Designing a nanobody against a VbhA family antitoxin

A helical histidine, next to a tryptophan and flanked by acidic side chains, marked the site on the target, an antitoxin VbhA family protein from Actinomycetes. Every structure described here was predicted by a model, and every effect on binding came from its assessment of the interface, with nothing measured.

Target sequence: MTGMQLEERWPDLFEGLDEGQRDRIIEACADNWHEGWEPNREDLAFLVMRVRGQITTQEYLHRILKRAGVDAVAAHV

Starting nanobody: DVQLQESGGGLVQAGGSLRLSCAASGSISSLLEIGWWRQAPGKEREFVARINRYGDIKLADSVKGRFTISIDSAENTLALQMNRLKPEDTAVYYCFAVKRIWYWGQGTQVTVSS

The two are predicted to dock like this:
């Protein structure tokens, strides 16, 4: 059974993160993986930006929903 | 490096109970989470239950009300109490732990006969 090895797959995304930030990313990804999420670089990159404080929670959710094919108008309602 | 060893699997009649245990080589308190997945023959893996480092429990909808997950800190073991077992619970049950990467045990077979 293959587990999540996010930092081994995309080590550049974890560069410069402290242990708390890394743990938060891993925890969030684990919860999503239990629900059927398939790990990928772009979703992880947005989550890293959120954890670093580079984008807001609303900006992060907007980008994730857009990638999932949910129109911004539909998410607005 | 975390090593996990499952035990307690076996054959049980429908309606019966089993208690699975998972012994961990390192302190469970140092993990981000620890829990159980299962895989039936020819099916995709299925999340069963986990406890995270805050003590929050998550159970799959299919086992809520029947399964209980717990940690014995003194024995450094994870347990899964499975009650009112059904044939669809038949699977190999894997213990997993999350730290920097995921760690998996070898699995223990649970067979529920009708």
């Amino acid at each position: 059974m293959t587990g999540m090895q996010l930092e081994e797959r995309w080590p550049d995304l974890f560069e410069g993160l402290d242990e708390g930030q890394r743990d938060r990313i891993i925890e969030a990804c684990a919860d999503n993986w239990h629900e059927g999420w398939e790990p990928n670089r772009e979703d992880l990159a947005f989550l890293v930006m959120r954890v670093r404080g580079q984008i807001t929670t609303q900006e992060y959710l907007h980008r994730i929903l857009k990638r999932a094919g949910v129109d911004a108008v539909a998410a607005h309602v | 490096d975390v090593q996990l060893q499952e035990s307690g699997g076996g054959l049980v009649q429908a309606g019966g109970s089993l208690r699975l245990s998972c012994a961990a080589s390192g302190s469970i308190s140092s993990l981000l989470e620890i829990g159980w997945w299962r895989q039936a023959p020819g099916k995709e893996r299925e999340f069963v239950a986990r406890i995270n480092r805050y003590g929050d429990i998550k159970l799959a909808d299919s086992v809520k009300g029947r399964f209980t997950i717990s940690i014995d800190s003194a024995e450094n073991t994870l347990a899964l109490q499975m009650n009112r077992l059904k044939p669809e619970d038949t699977a190999v049950y894997y213990c997993f732990a999350v730290k920097r990467i995921w760690y998996w045990g070898q699995g223990t077979q649970v067979t529920v006969s009708s």

Residues are numbered sequentially along each chain, without an antibody numbering scheme. The target's histidine, H34, and its neighbor W33 lay against aromatic side chains from the nanobody's framework and CDR3 loop. The target's acidic D23, E27, D31 and E35 faced CDR1 and CDR2. Each design was made from the best design so far, and its changes were carried forward only if it outperformed that design.

1. The change I101→F replaced a CDR3 isoleucine that rested against target Q5. The design was predicted to bind far worse than the start. The model could not place it on the target with confidence, so no contacts explained the loss, although a rigid aromatic ring may have been too bulky for this spot.

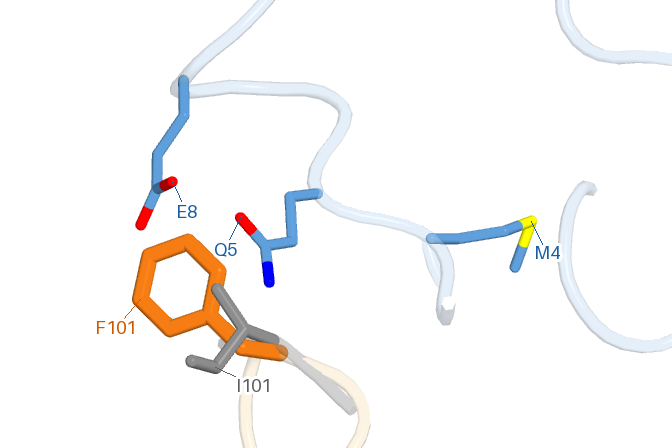
I101→F overlaid on the earlier pose near target M4, Q5 and E8, with the old side chain gray, the new one orange and target residues blue. Dashes in these pictures mark polar contacts in a single prediction; a bond that most other predictions lack is treated as absent in the text.

2. R53→T and Y54→H in CDR2 came with R100→Q in CDR3. R53 had formed salt bridges with target D23 and E27, while Y54 only grazed E27. R100 had paired with target E7 and lain against the like-charged target R22. Together the changes were predicted to weaken binding greatly, and no reliable arrangement of the complex emerged. Losing arginines that faced an acidic surface was a plausible cause, but the effects could not be separated.

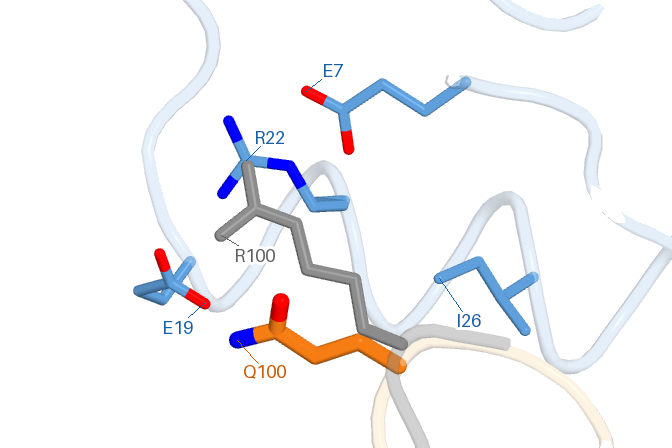
R100→Q overlaid on the earlier pose, with target E7, E19, R22 and I26.

3. This design combined L32→D in CDR1 with R50→K and R53→G in CDR2. L32 had nestled against target D23, I26 and E27, R50 had paired with target D31, and R53 with D23 and E27. It underperformed the start by a wide margin in silico, and its position on the target was uncertain. Adding a carboxylate beside the target's acids while deleting a positive charge probably made the surfaces a poor electrostatic match.

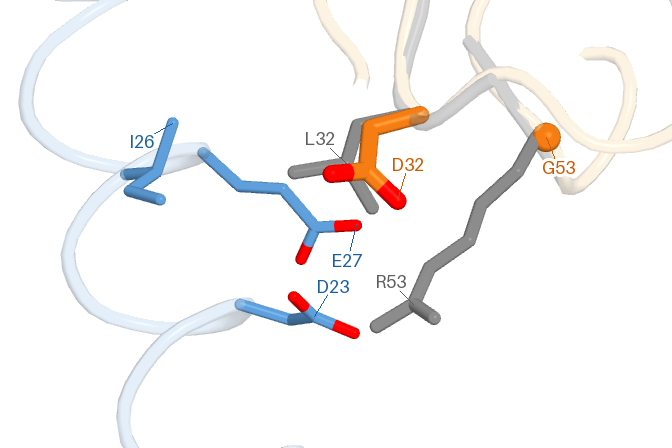
L32→D and R53→G on the earlier pose, beside target D23, I26 and E27.

4. R53→S changed only the arginine that bridged target D23 and E27. This was predicted to destabilize the complex severely, leaving no trustworthy model of the interface. Replacing R53 was thus enough by itself to cause a large loss. The likely reason was that serine has neither the charge nor the reach to engage those carboxylates.

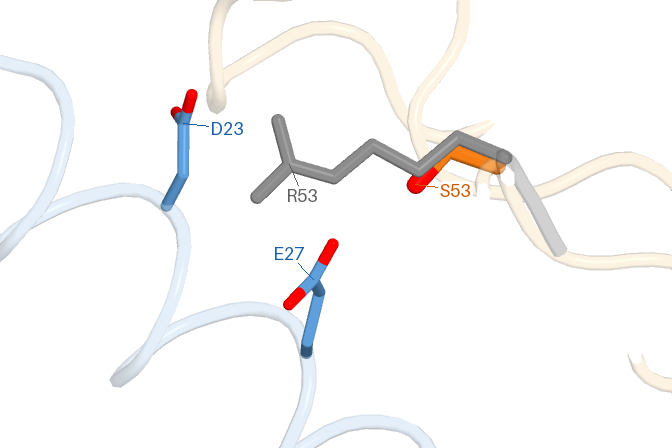
R53→S on the earlier pose, facing target D23 and E27.

5. L32→F and R53→H put rings in place of the leucine lying on target D23, I26 and E27 and the arginine paired with D23 and E27. Predicted binding was much worse than for the start, and the model found no convincing placement. Histidine is shorter than arginine and mostly uncharged at neutral pH, so it probably could not keep the salt bridges. The phenylalanine's own effect remained unknown.

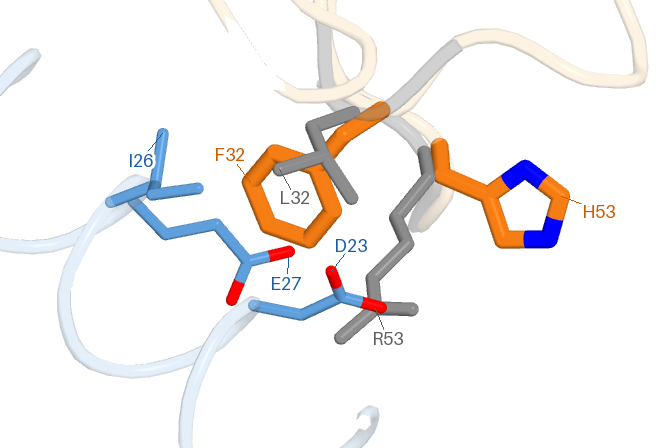
L32→F and R53→H superimposed on the earlier pose, with target D23, I26 and E27.

6. K58→R in CDR2 was paired with W102→Y in CDR3. K58 had lain against target E35 in a salt bridge, and W102 had touched target G3, M4, A30, W33 and H34. The design outperformed the start in silico and became the best design so far. R58 kept the salt bridge, and Y102 stayed against target M4, W33 and H34. Elsewhere, binder V98 gained contact with target A30, binder L32 lost contact with target E27, and binder W37 lost its hydrogen bond to target H34. A smaller ring may have let CDR3 settle differently, though neither change could be credited alone.

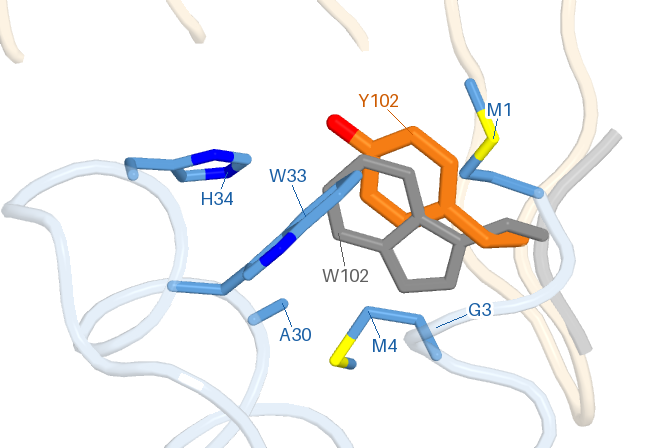
W102→Y among target M1, G3, M4, A30, W33 and H34.

7. L32→T altered the leucine touching target D23 and I26, and Y102→P the new tyrosine on target M4, W33 and H34. The pair was predicted to weaken binding sharply relative to design 6. No dependable structure resulted. Proline may have distorted the CDR3 backbone, and threonine offered less nonpolar surface than leucine.

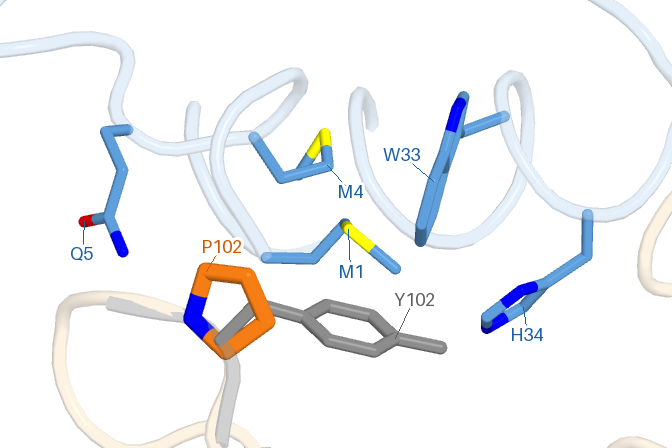
Y102→P on the earlier pose, with target M1, M4, Q5, W33 and H34.

8. R53→N replaced the partner of target D23 and E27, while K99→E reversed the charge of a CDR3 residue that only brushed target I26. In silico, the design greatly underperformed design 6. N53 made only marginal contact with target E27, E99 still brushed I26, and binder Y102 lost contact with target M4. Binder E33 and N52 now lay against E27, which apparently did not make up for the missing salt bridges and the added negative charge.

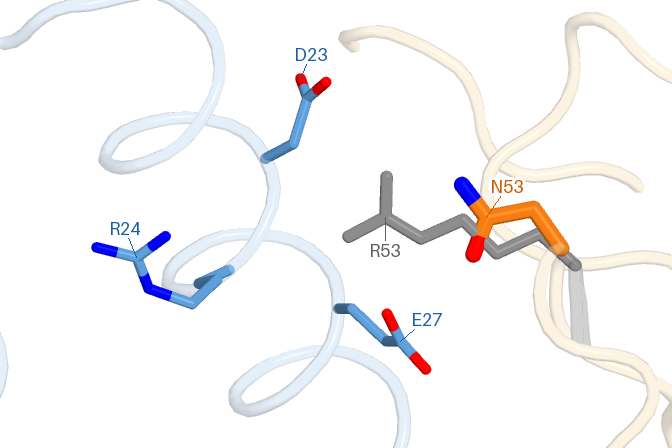
R53→N beside target D23, R24 and E27.

9. E33→Q swapped an acid in CDR1 for its amide. In design 6, this glutamate had hydrogen-bonded to target H34 while sitting close to target E27 and D31. The change was predicted to stabilize the complex and was carried forward. Q33 formed a hydrogen bond to target D31. Because the two side chains are nearly the same size, the gain most likely came from turning charge repulsion into a favorable polar contact.

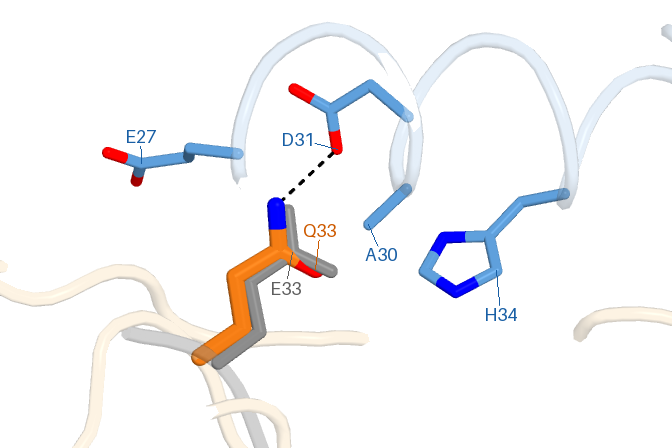
E33→Q with target E27, A30, D31 and H34.

10. R53→H and R100→V replaced the arginine paired with target D23 and E27 and the one paired with target E7 alongside target R22. The design was predicted to bind far worse than design 9 and could not be positioned reliably. Any relief of repulsion from R22 was presumably outweighed by losing salt bridges, in line with the earlier replacements of R53.

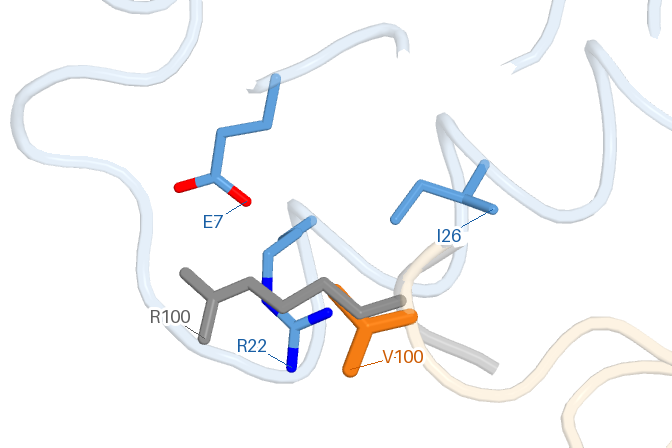
R100→V overlaid on the earlier pose, near target E7, R22 and I26.

11. Q33→H came with Y102→I. Q33 had hydrogen-bonded to target D31, and Y102 had rested on target M4, W33 and H34, with a hydrogen bond to H34 as well. This design underperformed design 9 in silico. H33 lay against target A30 and D31 and hydrogen-bonded to H34, whereas I102 kept only M4 and W33. The loss may have reflected the missing hydrogen bond to D31, the tyrosine's lost hold on H34, or both.

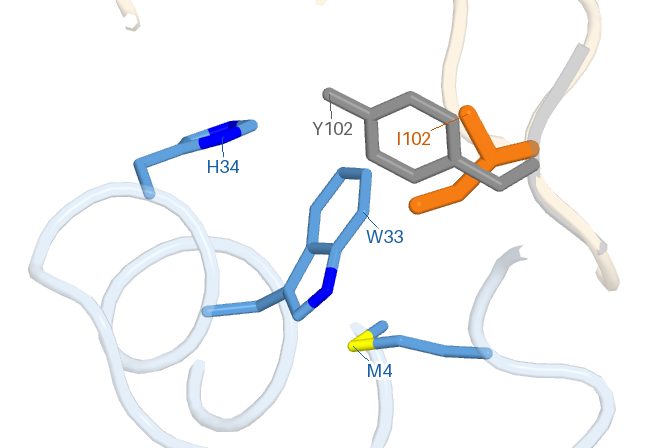
Y102→I next to target M4, W33 and H34.

12. R58→K restored the original lysine, alongside I101→R and Y102→M in CDR3. R58 had touched target D31 and paired with target E35, I101 had leaned on target Q5, and Y102 had engaged target M4, W33 and H34. The combination was predicted to strengthen binding over design 9, making it the best design so far. K58 kept the bridge to E35, R101 kept Q5 and added a salt bridge with target E8, and M102 lay against target W33 alone. The new charge pair was an attractive explanation, but no design isolated it.

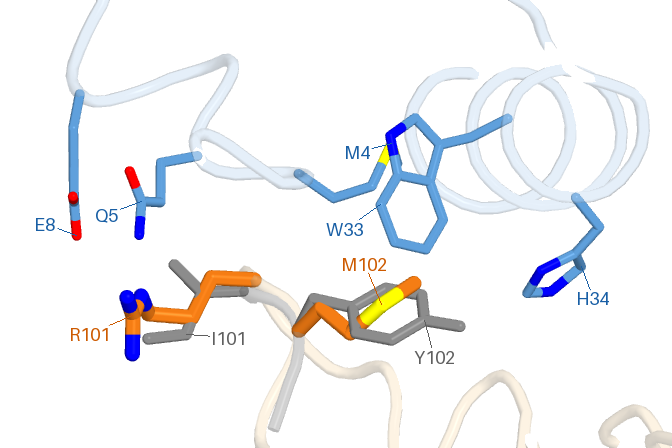
Y102→M and I101→R with target M4, Q5, E8, W33 and H34.

13. Y54→L changed a CDR2 tyrosine that only skimmed target E27. Predicted binding was essentially unchanged, and design 12 was retained. L54 had no consistent contact with the target, while binder Q33 gained packing against E27 and binder R53 lost it. The tyrosine probably contributed little from the rim of the interface.

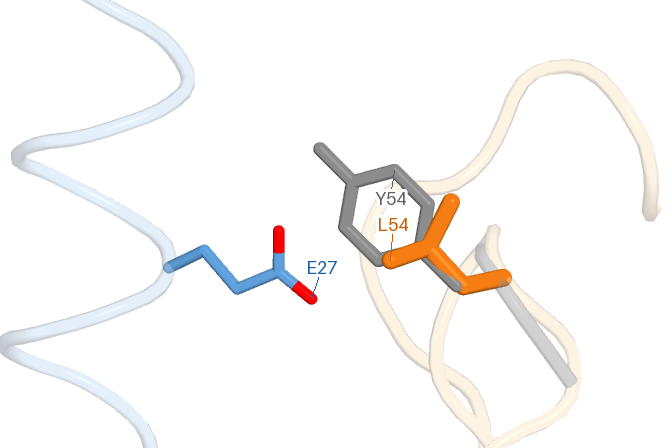
Y54→L near target E27.

14. Q33→S, K58→L and F96→Y altered a residue in each CDR. In design 12, Q33 had hydrogen-bonded to target D31 and H34, K58 had paired with target E35, and F96 had pressed against H34. The changes were predicted to destabilize the complex greatly. Y96 still lay against H34 and added a hydrogen bond to it, but neither S33 nor L58 held a steady contact. Serine was probably too short to reach its partners, and leucine had no charge to offer E35.

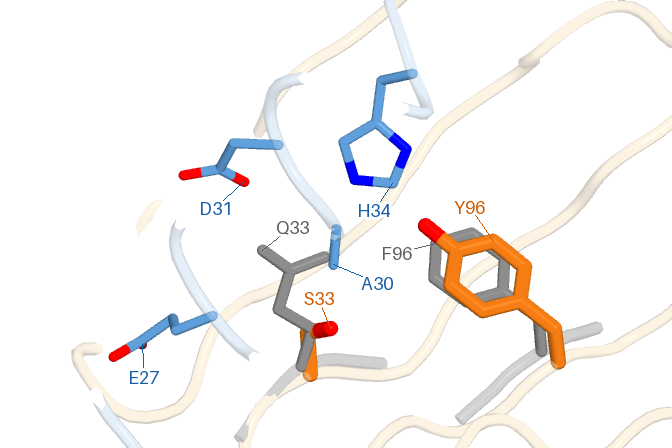
Q33→S and F96→Y with target E27, A30, D31 and H34.

15. Y54→F, K58→V and F96→L replaced the tyrosine grazing target E27, the lysine paired with target E35 and the ring against target H34. The result fell far short of design 12 in predicted binding. F54 still grazed E27, V58 had no lasting contact, and L96 touched target W33 instead of H34. Binder Q33 and W37 lost their hydrogen bonds to H34, and binder R100 its packing on target R22. New contacts of binder R50 with H34 and binder M102 with target A30 apparently could not offset the lost salt bridge and the disturbance around the histidine.

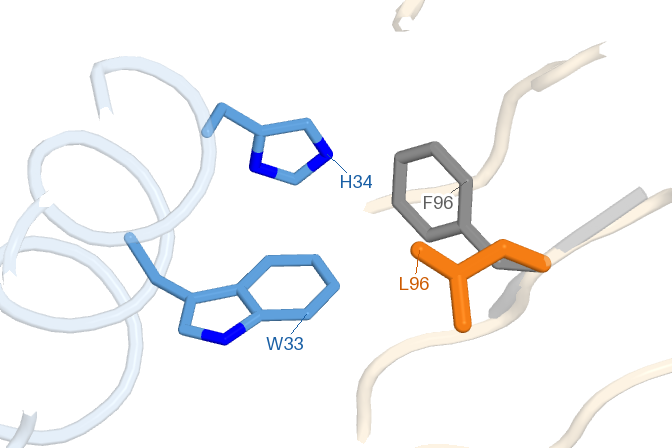
F96→L beside target W33 and H34.

16. Q33→V changed only the glutamine that hydrogen-bonded to target D31 and H34. It was predicted to weaken binding greatly compared with design 12. V33 scarcely reached H34, and binder W37 lost its hydrogen bond to that histidine. Binder R100 gained salt bridges with target E19 and D23 and was no longer close to the charge of target R22. That so large a loss came despite those gains suggested that the hydrogen bonds around D31 and H34 mattered more.

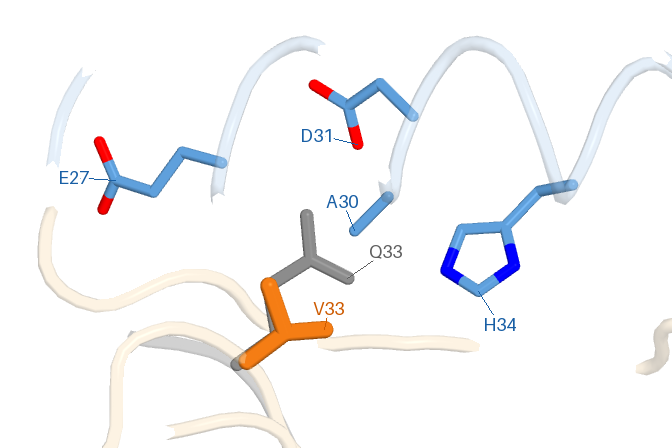
Q33→V among target E27, A30, D31 and H34.

17. K58→R, K99→H and R101→P were made together. K58 had paired with target E35, K99 had lightly touched target I26, and R101 had lain on target Q5 while pairing with target E8. The design was predicted to bind worse than design 12. R58 kept the bridge and also touched target D31, H99 remained marginal, and P101 made no steady contact. Binder R100 gained packing on target E7 and salt bridges with target E19 and D23. Losing R101 was the likeliest cause, perhaps compounded by proline's rigid backbone, though that change was not tested alone.

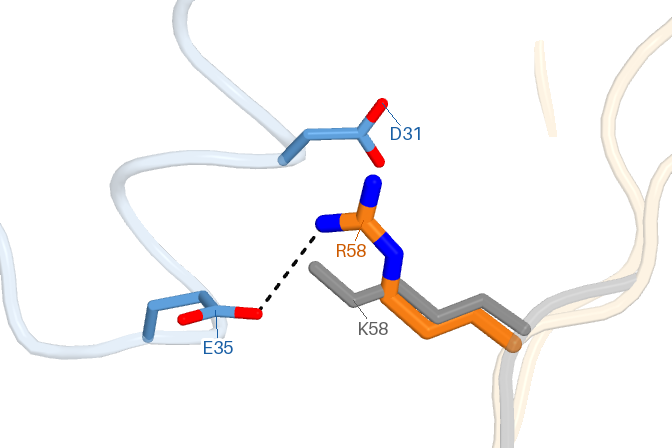
K58→R with target D31 and E35.

The best design overall was design 12, which differed from the start by E33→Q, I101→R and W102→M. It was predicted to bind far better than the start, and its interface was modelled with confidence.

Final sequence: DVQLQESGGGLVQAGGSLRLSCAASGSISSLLQIGWWRQAPGKEREFVARINRYGDIKLADSVKGRFTISIDSAENTLALQMNRLKPEDTAVYYCFAVKRRMYWGQGTQVTVSS

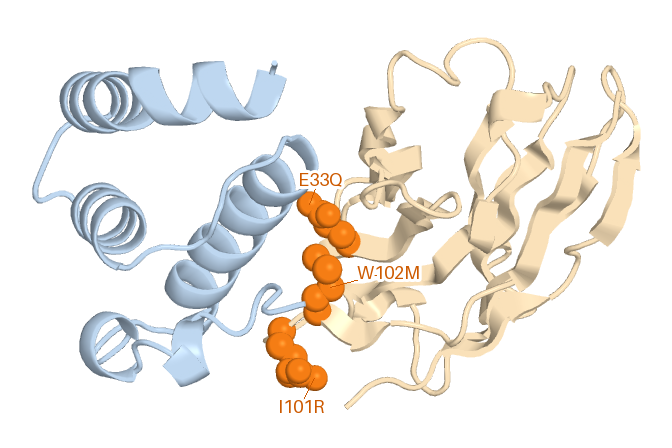
The whole final complex, with the target pale blue, the binder pale orange and the side chains that differ from the start as orange spheres.

The predictions favored a binder that met the target's acids with long, positively charged side chains. In the final model, binder R50 paired with target D31, R53 with E27, K58 with E35, R100 with E7 and R101 with E8. The evidence was firmest for R53, since every design that replaced it fared far worse, including one with no other change. The remaining pairs were only ever altered in combination.

Around target W33 and H34, the predictions favored an aromatic lining from binder W37, F47, F96 and W104, of which only F96 was varied. At binder position 33 they favored a neutral side chain able to hydrogen-bond to target D31 and H34, with glutamine outperforming both glutamate and valine in direct comparisons. Tyrosine and methionine each appeared in improved designs at binder position 102, leucine was retained at 32, and position 54 tolerated leucine.

The predictions argued against removing R53, placing an acid near target E27 and D31, or putting a short nonpolar residue at binder position 33. More tentatively, because these changes came with others, they also disfavored an uncharged residue at binder position 58 and proline at 101 or 102.